# Mutating a minibinder against triosephosphate isomerase

The target was triosephosphate isomerase from Desulfobacterales, possibly a single domain of it.

Target sequence: MEIRRSFIAGNWKMFKTVSEAVETAARLLKLVKDAEAEVMIAPPFTAISAVNDVIKGSQVSLGAQNLFWESKGAYTGEISPEMLYSAGCRYVIIGHSERRQYFGETDEGVNKKIRAAINAGLMPVLCVGETESERESKKHFLYLTNR

Starting binder sequence: SEREIIEFLRENGFEVAASTGLTDIVVLRFPLRELGDNQEEARREFERALERVPEAFRPDLRAQFERAIRILRGAAEILPDAEVIIVLRPRRRQ

This is the structural model for those sequences.
Amino acid sequence: MEIRRSFIAGNWKMFKTVSEAVETAARLLKLVKDAEAEVMIAPPFTAISAVNDVIKGSQVSLGAQNLFWESKGAYTGEISPEMLYSAGCRYVIIGHSERRQYFGETDEGVNKKIRAAINAGLMPVLCVGETESERESKKHFLYLTNR
Amino acid sequence: SEREIIEFLRENGFEVAASTGLTDIVVLRFPLRELGDNQEEARREFERALERVPEAFRPDLRAQFERAIRILRGAAEILPDAEVIIVLRPRRRQ
């Protein structure tokens, strides 16, 4: 490809109730109206559907902050790739350091999530090598898209 | 391991920006509040990342960075605690 768009992703982390997320998304749409880069926002799961209603049809893409690698099953509390795609997501953040640090996410789990995301038509946004020690000594931040 | 993940991604056609070698891509990650009224730290990190980029690409990447942070300044007031990931890519590979 001869022309590649830059990419800006906003990871909202654990912030915003549904009503706050809707208001925030509407304000962000106005701010990024003329952006040349591709823009993605990743609100918490509870706000994904409502934020999608605000941004669908615009230049802003929707992302999720996590997923589970199974398409369905007895995994109480988990959210599948197909659920996210159906709710309007086209991106998913995978491998975030906070998940490794606080929730025990492993390289094996990250690999499974990446494959499941791709199979469901989601674009992984992957961050690796992000422990505090790795940041202090060397940057190990990696960006990933399918092009 | 991290190396195994990177190899898997490359084998599946994904673009991977290395943090320690020369690259034509700049990746920045920081709290959005750092793009508010005082952007000195974000600019410093960008200039450090540019040291890994061949000189031919630097003017284009600087222009893209300036456009991105101009837009994101307003977002910093709305979502100061959000994390922003900025991926700057030259318009053409050289």
């Amino acid at each position: 490809m001869e022309i590649r768009r830059s990419f800006i992703a906003g990871n909202w982390k654990m912030f915003k109730t549904v009503s706050e997320a809707v208001e925030t998304a509407a304000r962000l749409l106005k701010l990024v109206k003329d952006a040349e880069a591709e823009v993605m926002i990743a609100p918490p799961f509870t706000a994904i559907s409502a934020v999608n209603d605000v941004i669908k049809g615009s230049q802003v893409s929707l992302g999720a902050q996590n997923l589970f690698w199974e398409s369905k099953g007895a995994y109480t509390g988990e959210i599948s790739p197909e659920m996210l795609y159906s709710a309007g997501c086209r991106y998913v953040i995978i491998g975030h350091s906070e998940r490794r640090q606080y929730f025990g996410e492993t390289d094996e789990g990250v690999n499974k999530k990446i494959r499941a995301a791709i199979n469901a038509g989601l674009m992984p946004v992957l961050c690796v090598g992000e422990t505090e020690s790795e940041r202090e000594s060397k940057k190990h931040f990696l960006y990933l898209t399918n092009r | 391991s991290e190396r195994e993940i990177i190899e898997f991604l490359r084998e599946n056609g994904f673009e991977v920006a290395a943090s320690t070698g020369l690259t034509d891509i700049v990746v920045l990650r920081f709290p959005l509040r750092e793009l508010g009224d005082n952007q000195e730290e974000a600019r410093r990190e960008f200039e450090r990342a540019l040291e890994r980029v061949p000189e031919a690409f630097r003017p284009d990447l600087r222009a893209q960075f300036e456009r991105a942070i101009r837009i994101l300044r307003g977002a910093a007031e709305i979502l100061p605690d959000a994390e922003v990931i900025i991926v700057l890519r030259p318009r053409r590979r050289q």

All structures and binding outcomes here were predicted from computed models, not measured.

## Candidate 1: p.Val87Ala

Val87, in the binder's second strand, packed against the target's Phe7 and made backbone hydrogen bonds to that residue and Ser6. The mutant was predicted to bind worse than the starting design, which remained the incumbent. It docked differently, with the Ala87 backbone paired to the target's Leu126 and Val128. Alanine probably offered too little hydrophobic surface to hold the strand beside Phe7.

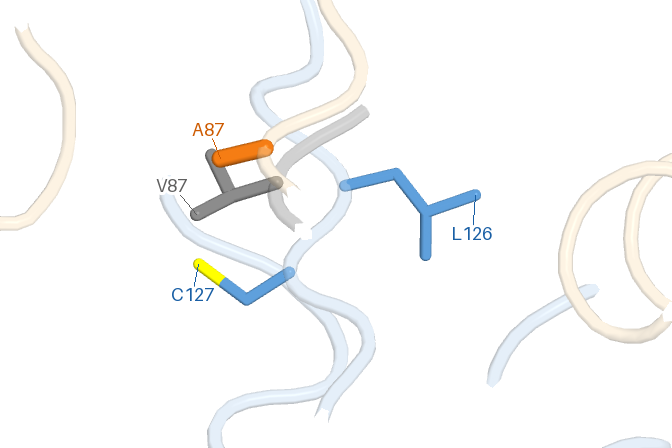
p.Val87Ala near the target's Leu126 and Cys127, with the old binder laid onto the new pose (old side chain gray, new one orange, target residues blue). Here and below, any dashes link polar atoms that lie close in one sampled model; the description keeps to bonds found in a majority of the models.

## Candidate 2: p.Leu9Ala, p.Arg29Gly and p.Arg91Pro

Leu9, in the binder's first helix, grazed the target's Ile114 and Leu126. Arg29, in the first strand, formed a salt bridge with the target's Glu130 but lay near its like-charged Arg135, while loop residue Arg91 brushed the target's N-terminus.

The modelled interface deteriorated sharply, and the incumbent stayed. Ala9 packed on the target's Leu144 and Pro91 on its Met1 and Ile3, but Gly29 only skimmed its Lys139. The binder's Glu15 also lost a salt bridge to the target's Arg4. Glycine removed a charge pair and may have loosened the strand, although no mutation could be blamed individually.

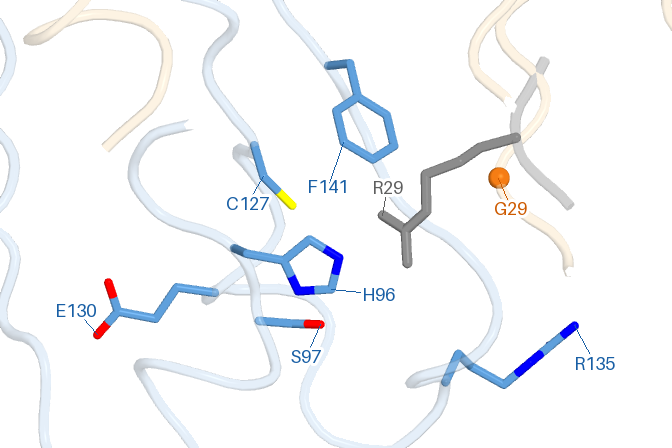
p.Arg29Gly with target residues including His96, Glu130 and Arg135.

## Candidate 3: p.Ala75Val

Ala75, in the binder's fourth helix, lightly touched the target's Leu28 and Leu31. With valine there, the design was predicted to bind far more weakly and was not kept. Val75 packed on Leu31, but the pose shifted and the binder's Asp24 lost its salt bridge to the target's Arg4. A branched side chain probably needed more room than these closely apposed helices allowed.

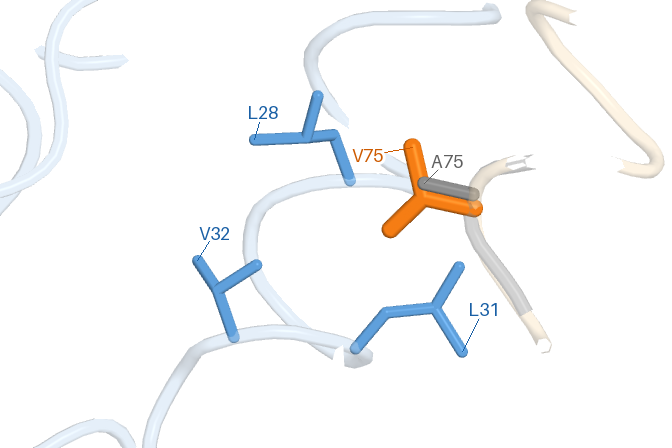
p.Ala75Val beside the target's Leu28, Leu31 and Val32.

## Candidate 4: p.Ile86His

The binder's Ile86 lay in the second strand, in marginal contact with the target's Phe7 and Ile8. Predicted binding was much worse, leaving the incumbent in place. No reliable docking emerged, so there were no new contacts to interpret. A polar ring may have suited this hydrophobic stretch poorly or disturbed the binder's own packing.

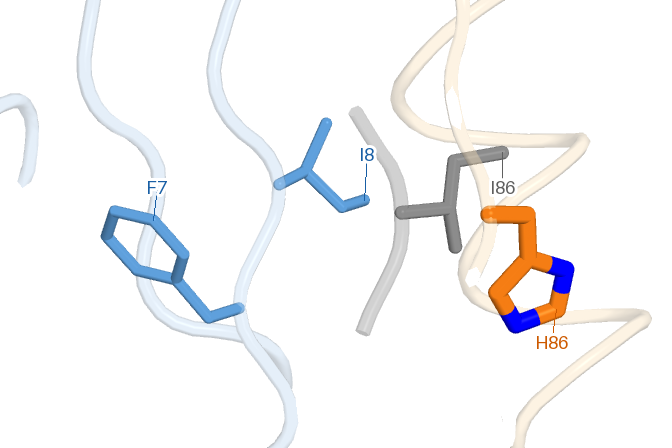
p.Ile86His near the target's Phe7 and Ile8, with the variant laid onto the earlier design's pose.

## Candidate 5: p.Glu15Ala, p.Gln64Trp and p.Ala82Leu

Glu15, in a binder loop, formed a salt bridge with the target's Arg4. Gln64, in the fourth helix, hydrogen-bonded to the target's Ser6, and loop residue Ala82 rested on its Trp12.

This candidate was predicted to bind far worse and was discarded. It settled into no dependable pose. Removing polar partners while adding bulk could explain that, but the effects were inseparable.

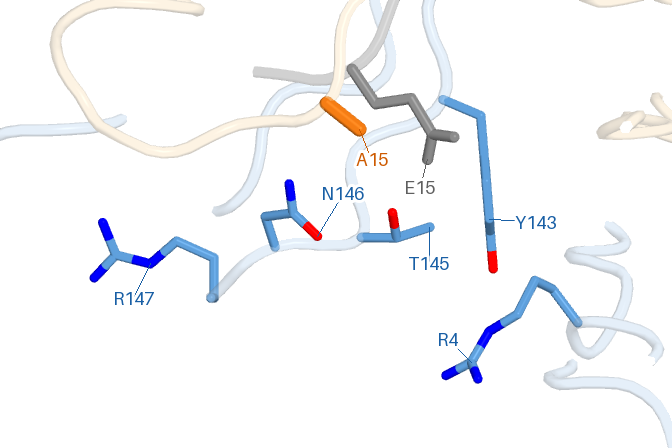
p.Glu15Ala with target residues including Arg4, Tyr143 and Arg147.

## Candidate 6: p.Leu88Arg

Leu88, in the binder's second strand, made only glancing contact with the target's Ser6. The modelled interface deteriorated, so the incumbent stood. Arg88 packed against the target's His140 in a different binding arrangement. Leucine may have supported the strand through packing within the binder, a role poorly served by a charged side chain.

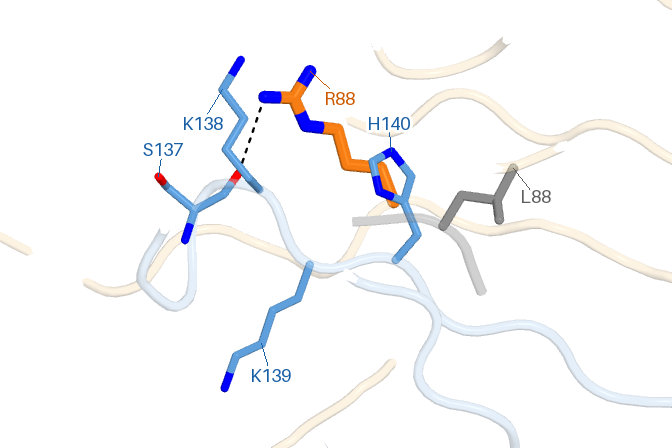
p.Leu88Arg beside the target's Ser137 through His140, with the old binder laid onto the new pose.

## Candidate 7: p.Ala82Met, p.Val87Leu and p.Pro90Tyr

The binder's Ala82 sat against the target's Trp12, Val87 paired with and packed on its Phe7, and loop residue Pro90 grazed its Arg4. Together the mutations were predicted to weaken binding, and none was retained.

Met82 reached the target's Gly10 as well as Trp12, Leu87 kept its interactions with Phe7, and Tyr90 made little contact. The binder's Arg89 gained a salt bridge to the target's Glu38, but the Asp24 bridge to the target's Arg4 and the hydrogen bonds to its Ser6 disappeared. The larger side chains may have fitted locally at the expense of surrounding contacts.

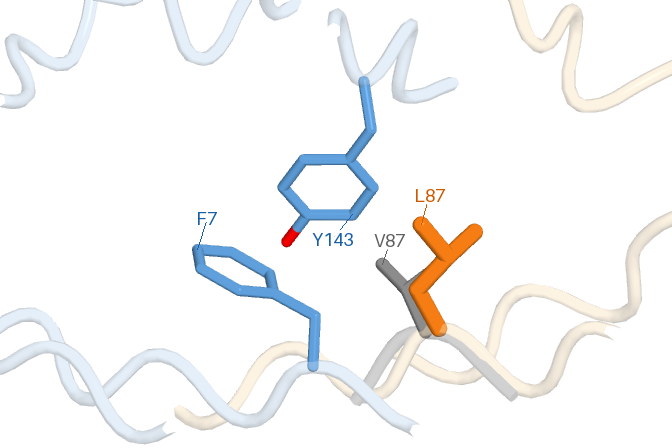
p.Val87Leu with the target's Phe7 and Tyr143.

## Candidate 8: p.Gln64Met

This mutation replaced the binder's helical Gln64, the hydrogen-bond partner of the target's Ser6. The candidate was predicted to bind more weakly than the incumbent and was dropped. The binder adopted another pose, in which Met64 lay against the target's Val128 and His140. Methionine resembles glutamine in length but lacks its amide, which may have helped orient the starting design.

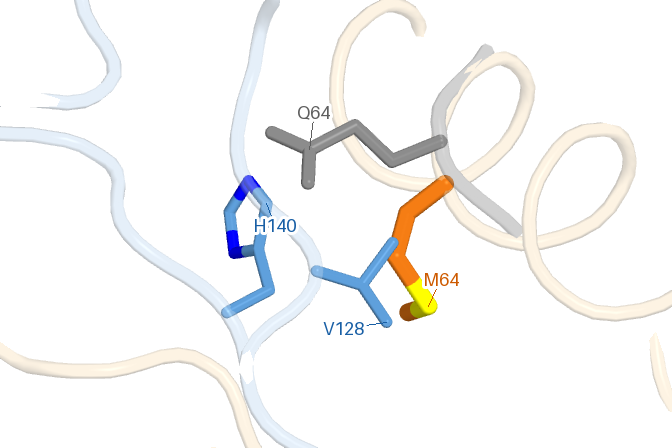
p.Gln64Met near the target's Val128 and His140, with the old binder laid onto the new pose.

## Candidate 9: p.Phe8Trp, p.Asp24Ser and p.Arg89Met

Phe8, in the binder's first helix, packed on the target's Ile114 and Arg115. In the binder's loops, Asp24 formed a salt bridge with the target's Arg4, while Arg89 lay against that same arginine and hydrogen-bonded through the backbone to the target's Ser6.

A large deterioration of the modelled interface left the incumbent unchanged. In a shifted pose, Trp8 had no persistent partner, Ser24 hydrogen-bonded to the target's Pro124 and Leu126, and Met89 contacted its Arg4 backbone and Phe7. Relieving like-charge repulsion apparently could not offset the lost salt bridge and aromatic packing.

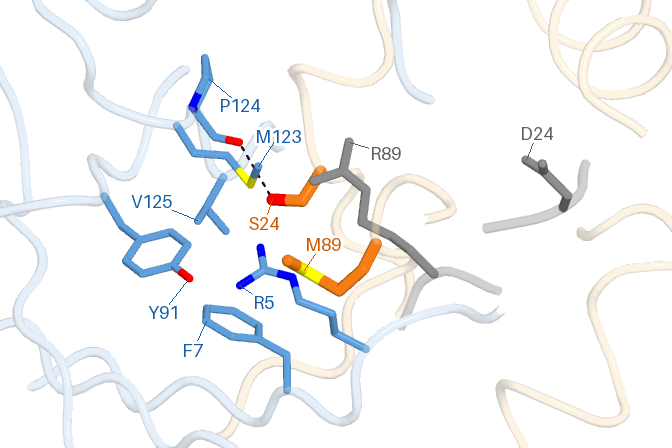
p.Arg89Met and p.Asp24Ser with target residues including Arg5, Phe7 and Pro124, with the old binder laid onto the new pose.

## Candidate 10: p.Leu9Ala, p.Leu79Asp and p.Val87Ala

The binder's Leu9 skimmed the target's Ile114 and Leu126, loop residue Leu79 packed on its Trp12, Lys16 and Thr24, and Val87 lay along its Phe7. The combination was predicted to bind much more weakly and was set aside. No credible pose was found. p.Val87Ala had already been unfavorable alone, and a negative charge beside the target's Trp12 may have added a penalty.

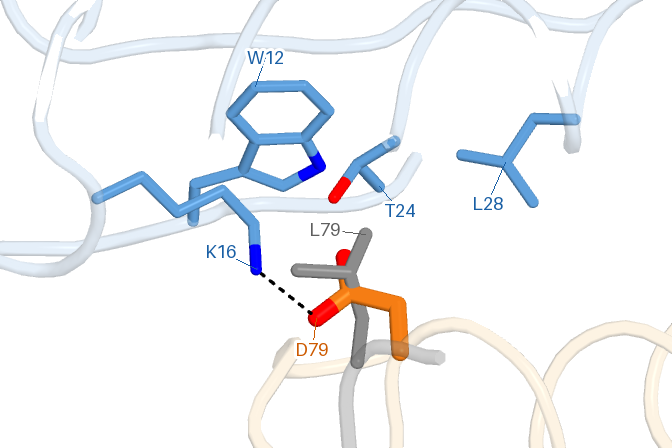
p.Leu79Asp with the target's Trp12, Lys16, Thr24 and Leu28.

## Candidate 11: p.Ala68Ile, p.Asp81Ile and p.Arg92Glu

Ala68, in the binder's fourth helix, just reached the target's Ile8. Among the loop residues, Asp81 packed on the target's Phe15 and Arg92 brushed its Glu2.

The incumbent remained, because the modelled interface deteriorated greatly. With the binder repositioned, Ile68 packed on the target's Val128, Ile81 had no lasting contact, and Glu92 grazed the target's Arg135. Crowding at position 68 was one possible cause, but the contacts did not settle the question.

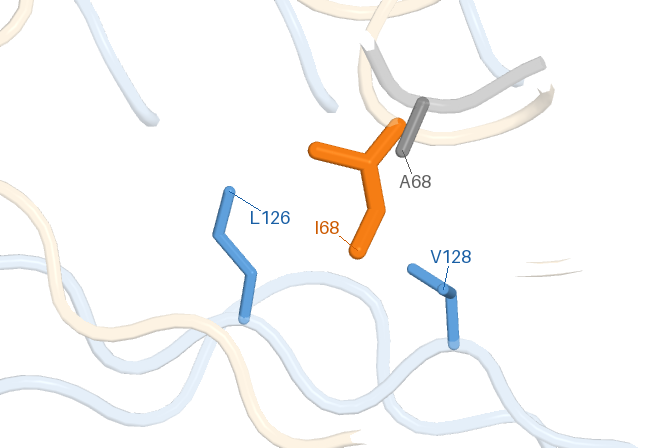
p.Ala68Ile near the target's Leu126 and Val128, with the old binder laid onto the new pose.

## Candidate 12: p.Ala75Ile

The binder's helical Ala75, in light contact with the target's Leu28 and Leu31, became isoleucine. This mutant was predicted to bind far worse and was not carried forward. It produced no trustworthy pose. Together with the valine result, this suggested that the light contact reflected a narrow gap with no room for a branched side chain.

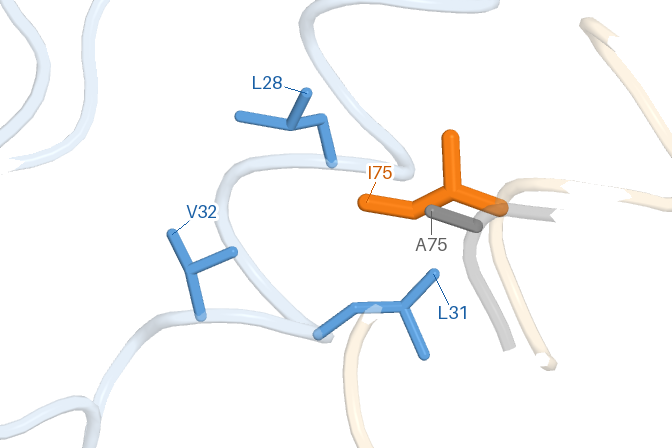
p.Ala75Ile beside the target's Leu28, Leu31 and Val32.

## Candidate 13: p.Glu2Tyr, p.Glu15Arg and p.Val27Ile

Glu2, in the binder's first helix, packed on the target's Val128, and Glu15 paired with its Arg4. Val27, in the first strand, had no consistent target contact.

Predicted binding fell steeply, and the starting design remained the incumbent. In a different pose, Tyr2 packed on the target's Ser6, Ile8 and Ala37, while Arg15 formed a salt bridge with its Glu134 and lay against its like-charged Lys13. Ile27 still had no steady partner. Reversing the charge opposite Arg4 plausibly disfavored the original pose, though this was not tested alone.

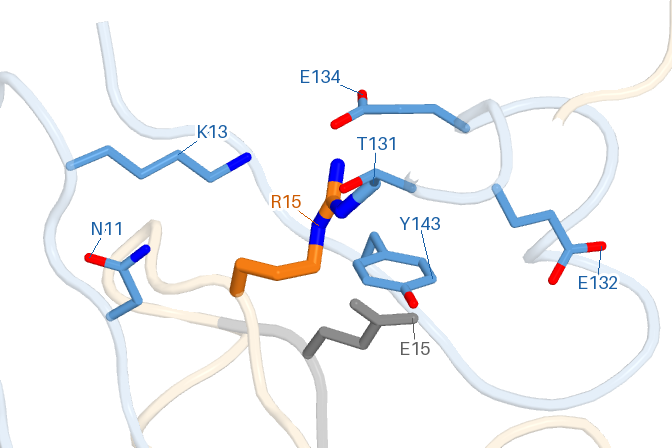
p.Glu15Arg with target residues including Asn11, Lys13 and Glu134, with the old binder laid onto the new pose.

## Candidate 14: p.Leu9Ala

Here the binder's Leu9, which grazed the target's Ile114 and Leu126 from the first helix, was shortened on its own. The mutant was predicted to bind more tightly and became the incumbent.

Ala9 packed on the target's Leu144. The binder's Ile5, Asn12 and Phe14 gained packing on the target's Ile114, Ile118 and Gly121, respectively, although the binder's Glu2 lost its packing on Val128. Removing bulk probably let the helix settle closer to this hydrophobic surface. In candidates 2 and 10, the accompanying mutations had apparently masked that benefit.

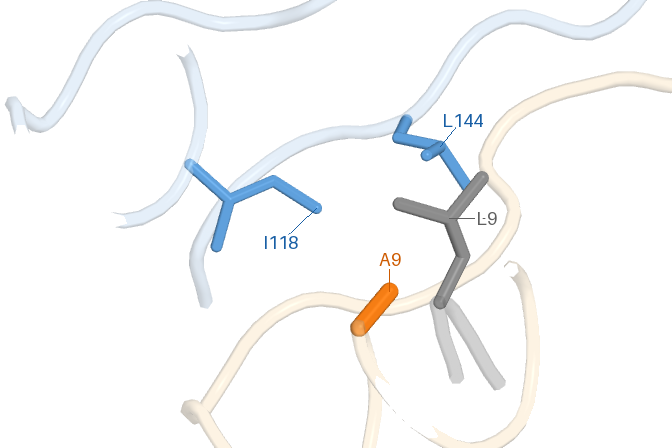
p.Leu9Ala near the target's Ile118 and Leu144, with the old binder laid onto the new pose.

## Candidate 15: p.Glu2Asn, p.Ile71Leu and p.Leu79Asn

In the incumbent carrying p.Leu9Ala, the binder's Glu2 brushed the target's Leu142. Ile71, in the fourth helix, packed on the target's Val32 and Ala35, and Leu79 on its Trp12, Lys16 and Thr24. The modelled interface improved, and all three mutations were kept.

Asn2 lightly touched the target's Asp107 and Val128, Leu71 packed on its Leu31 and Val32, and Asn79 retained only Thr24. The binder's Ile78 traded contacts with the target's Lys16 and Thr24 for packing on its Leu28, and Pro90 gained a backbone hydrogen bond to the target's Arg4. Leucine's shape may have seated the helix better, but no mutation could be credited separately.

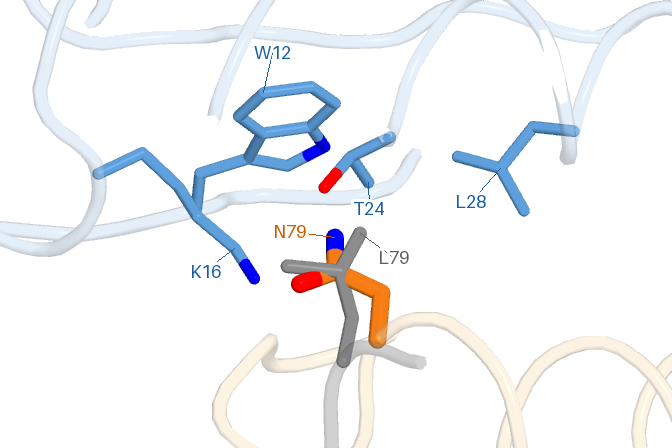
p.Leu79Asn with the target's Trp12, Lys16, Thr24 and Leu28.

## The best design and what the target favored

Candidate 15 was the best overall, combining p.Glu2Asn, p.Leu9Ala, p.Ile71Leu and p.Leu79Asn. It was predicted to bind far better than the starting design, with a confidently modelled interface.

Final binder sequence: SNREIIEFARENGFEVAASTGLTDIVVLRFPLRELGDNQEEARREFERALERVPEAFRPDLRAQFERAIRLLRGAAEINPDAEVIIVLRPRRRQ

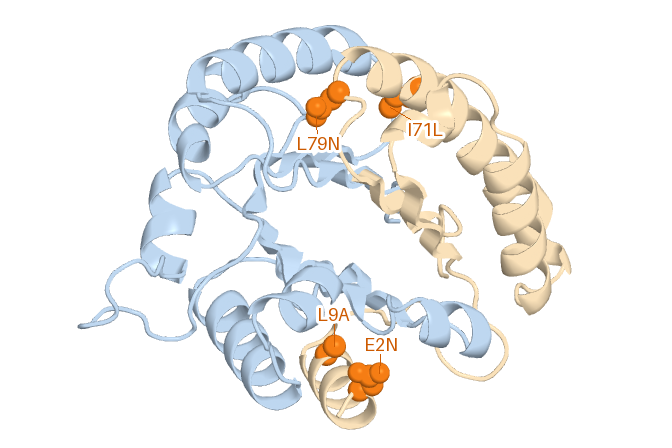
The final complex, with the target pale blue, the binder pale orange and side chains differing from the start shown as orange spheres.

The predictions favored an interface built on backbone pairing between the binder's Glu83, Ile85 and Val87 and the target's Asn11, Ala9 and Phe7. Hydrophobic side chains flanked this strand. The binder's Leu71 and Ile78 covered the target helix around Leu31, while Ile5, Phe8 and Phe14 engaged the target surface formed by Ile114, Ile118, Pro124 and Leu144. Salt bridges joined the binder's Glu15 and Asp24 to the target's Arg4, and Arg67 to its Glu36.

The models preferred alanine at binder positions 9 and 75, valine at 87, and the original hydrophobic residues at 86 and 88. Neutral asparagine was accommodated at 79. They disfavored branched bulk at 75, histidine at 86, arginine at 88 and methionine in place of Gln64. Less certainly, since the evidence came only from combined mutations, they also favored keeping the acidic side chains that faced the target's Arg4.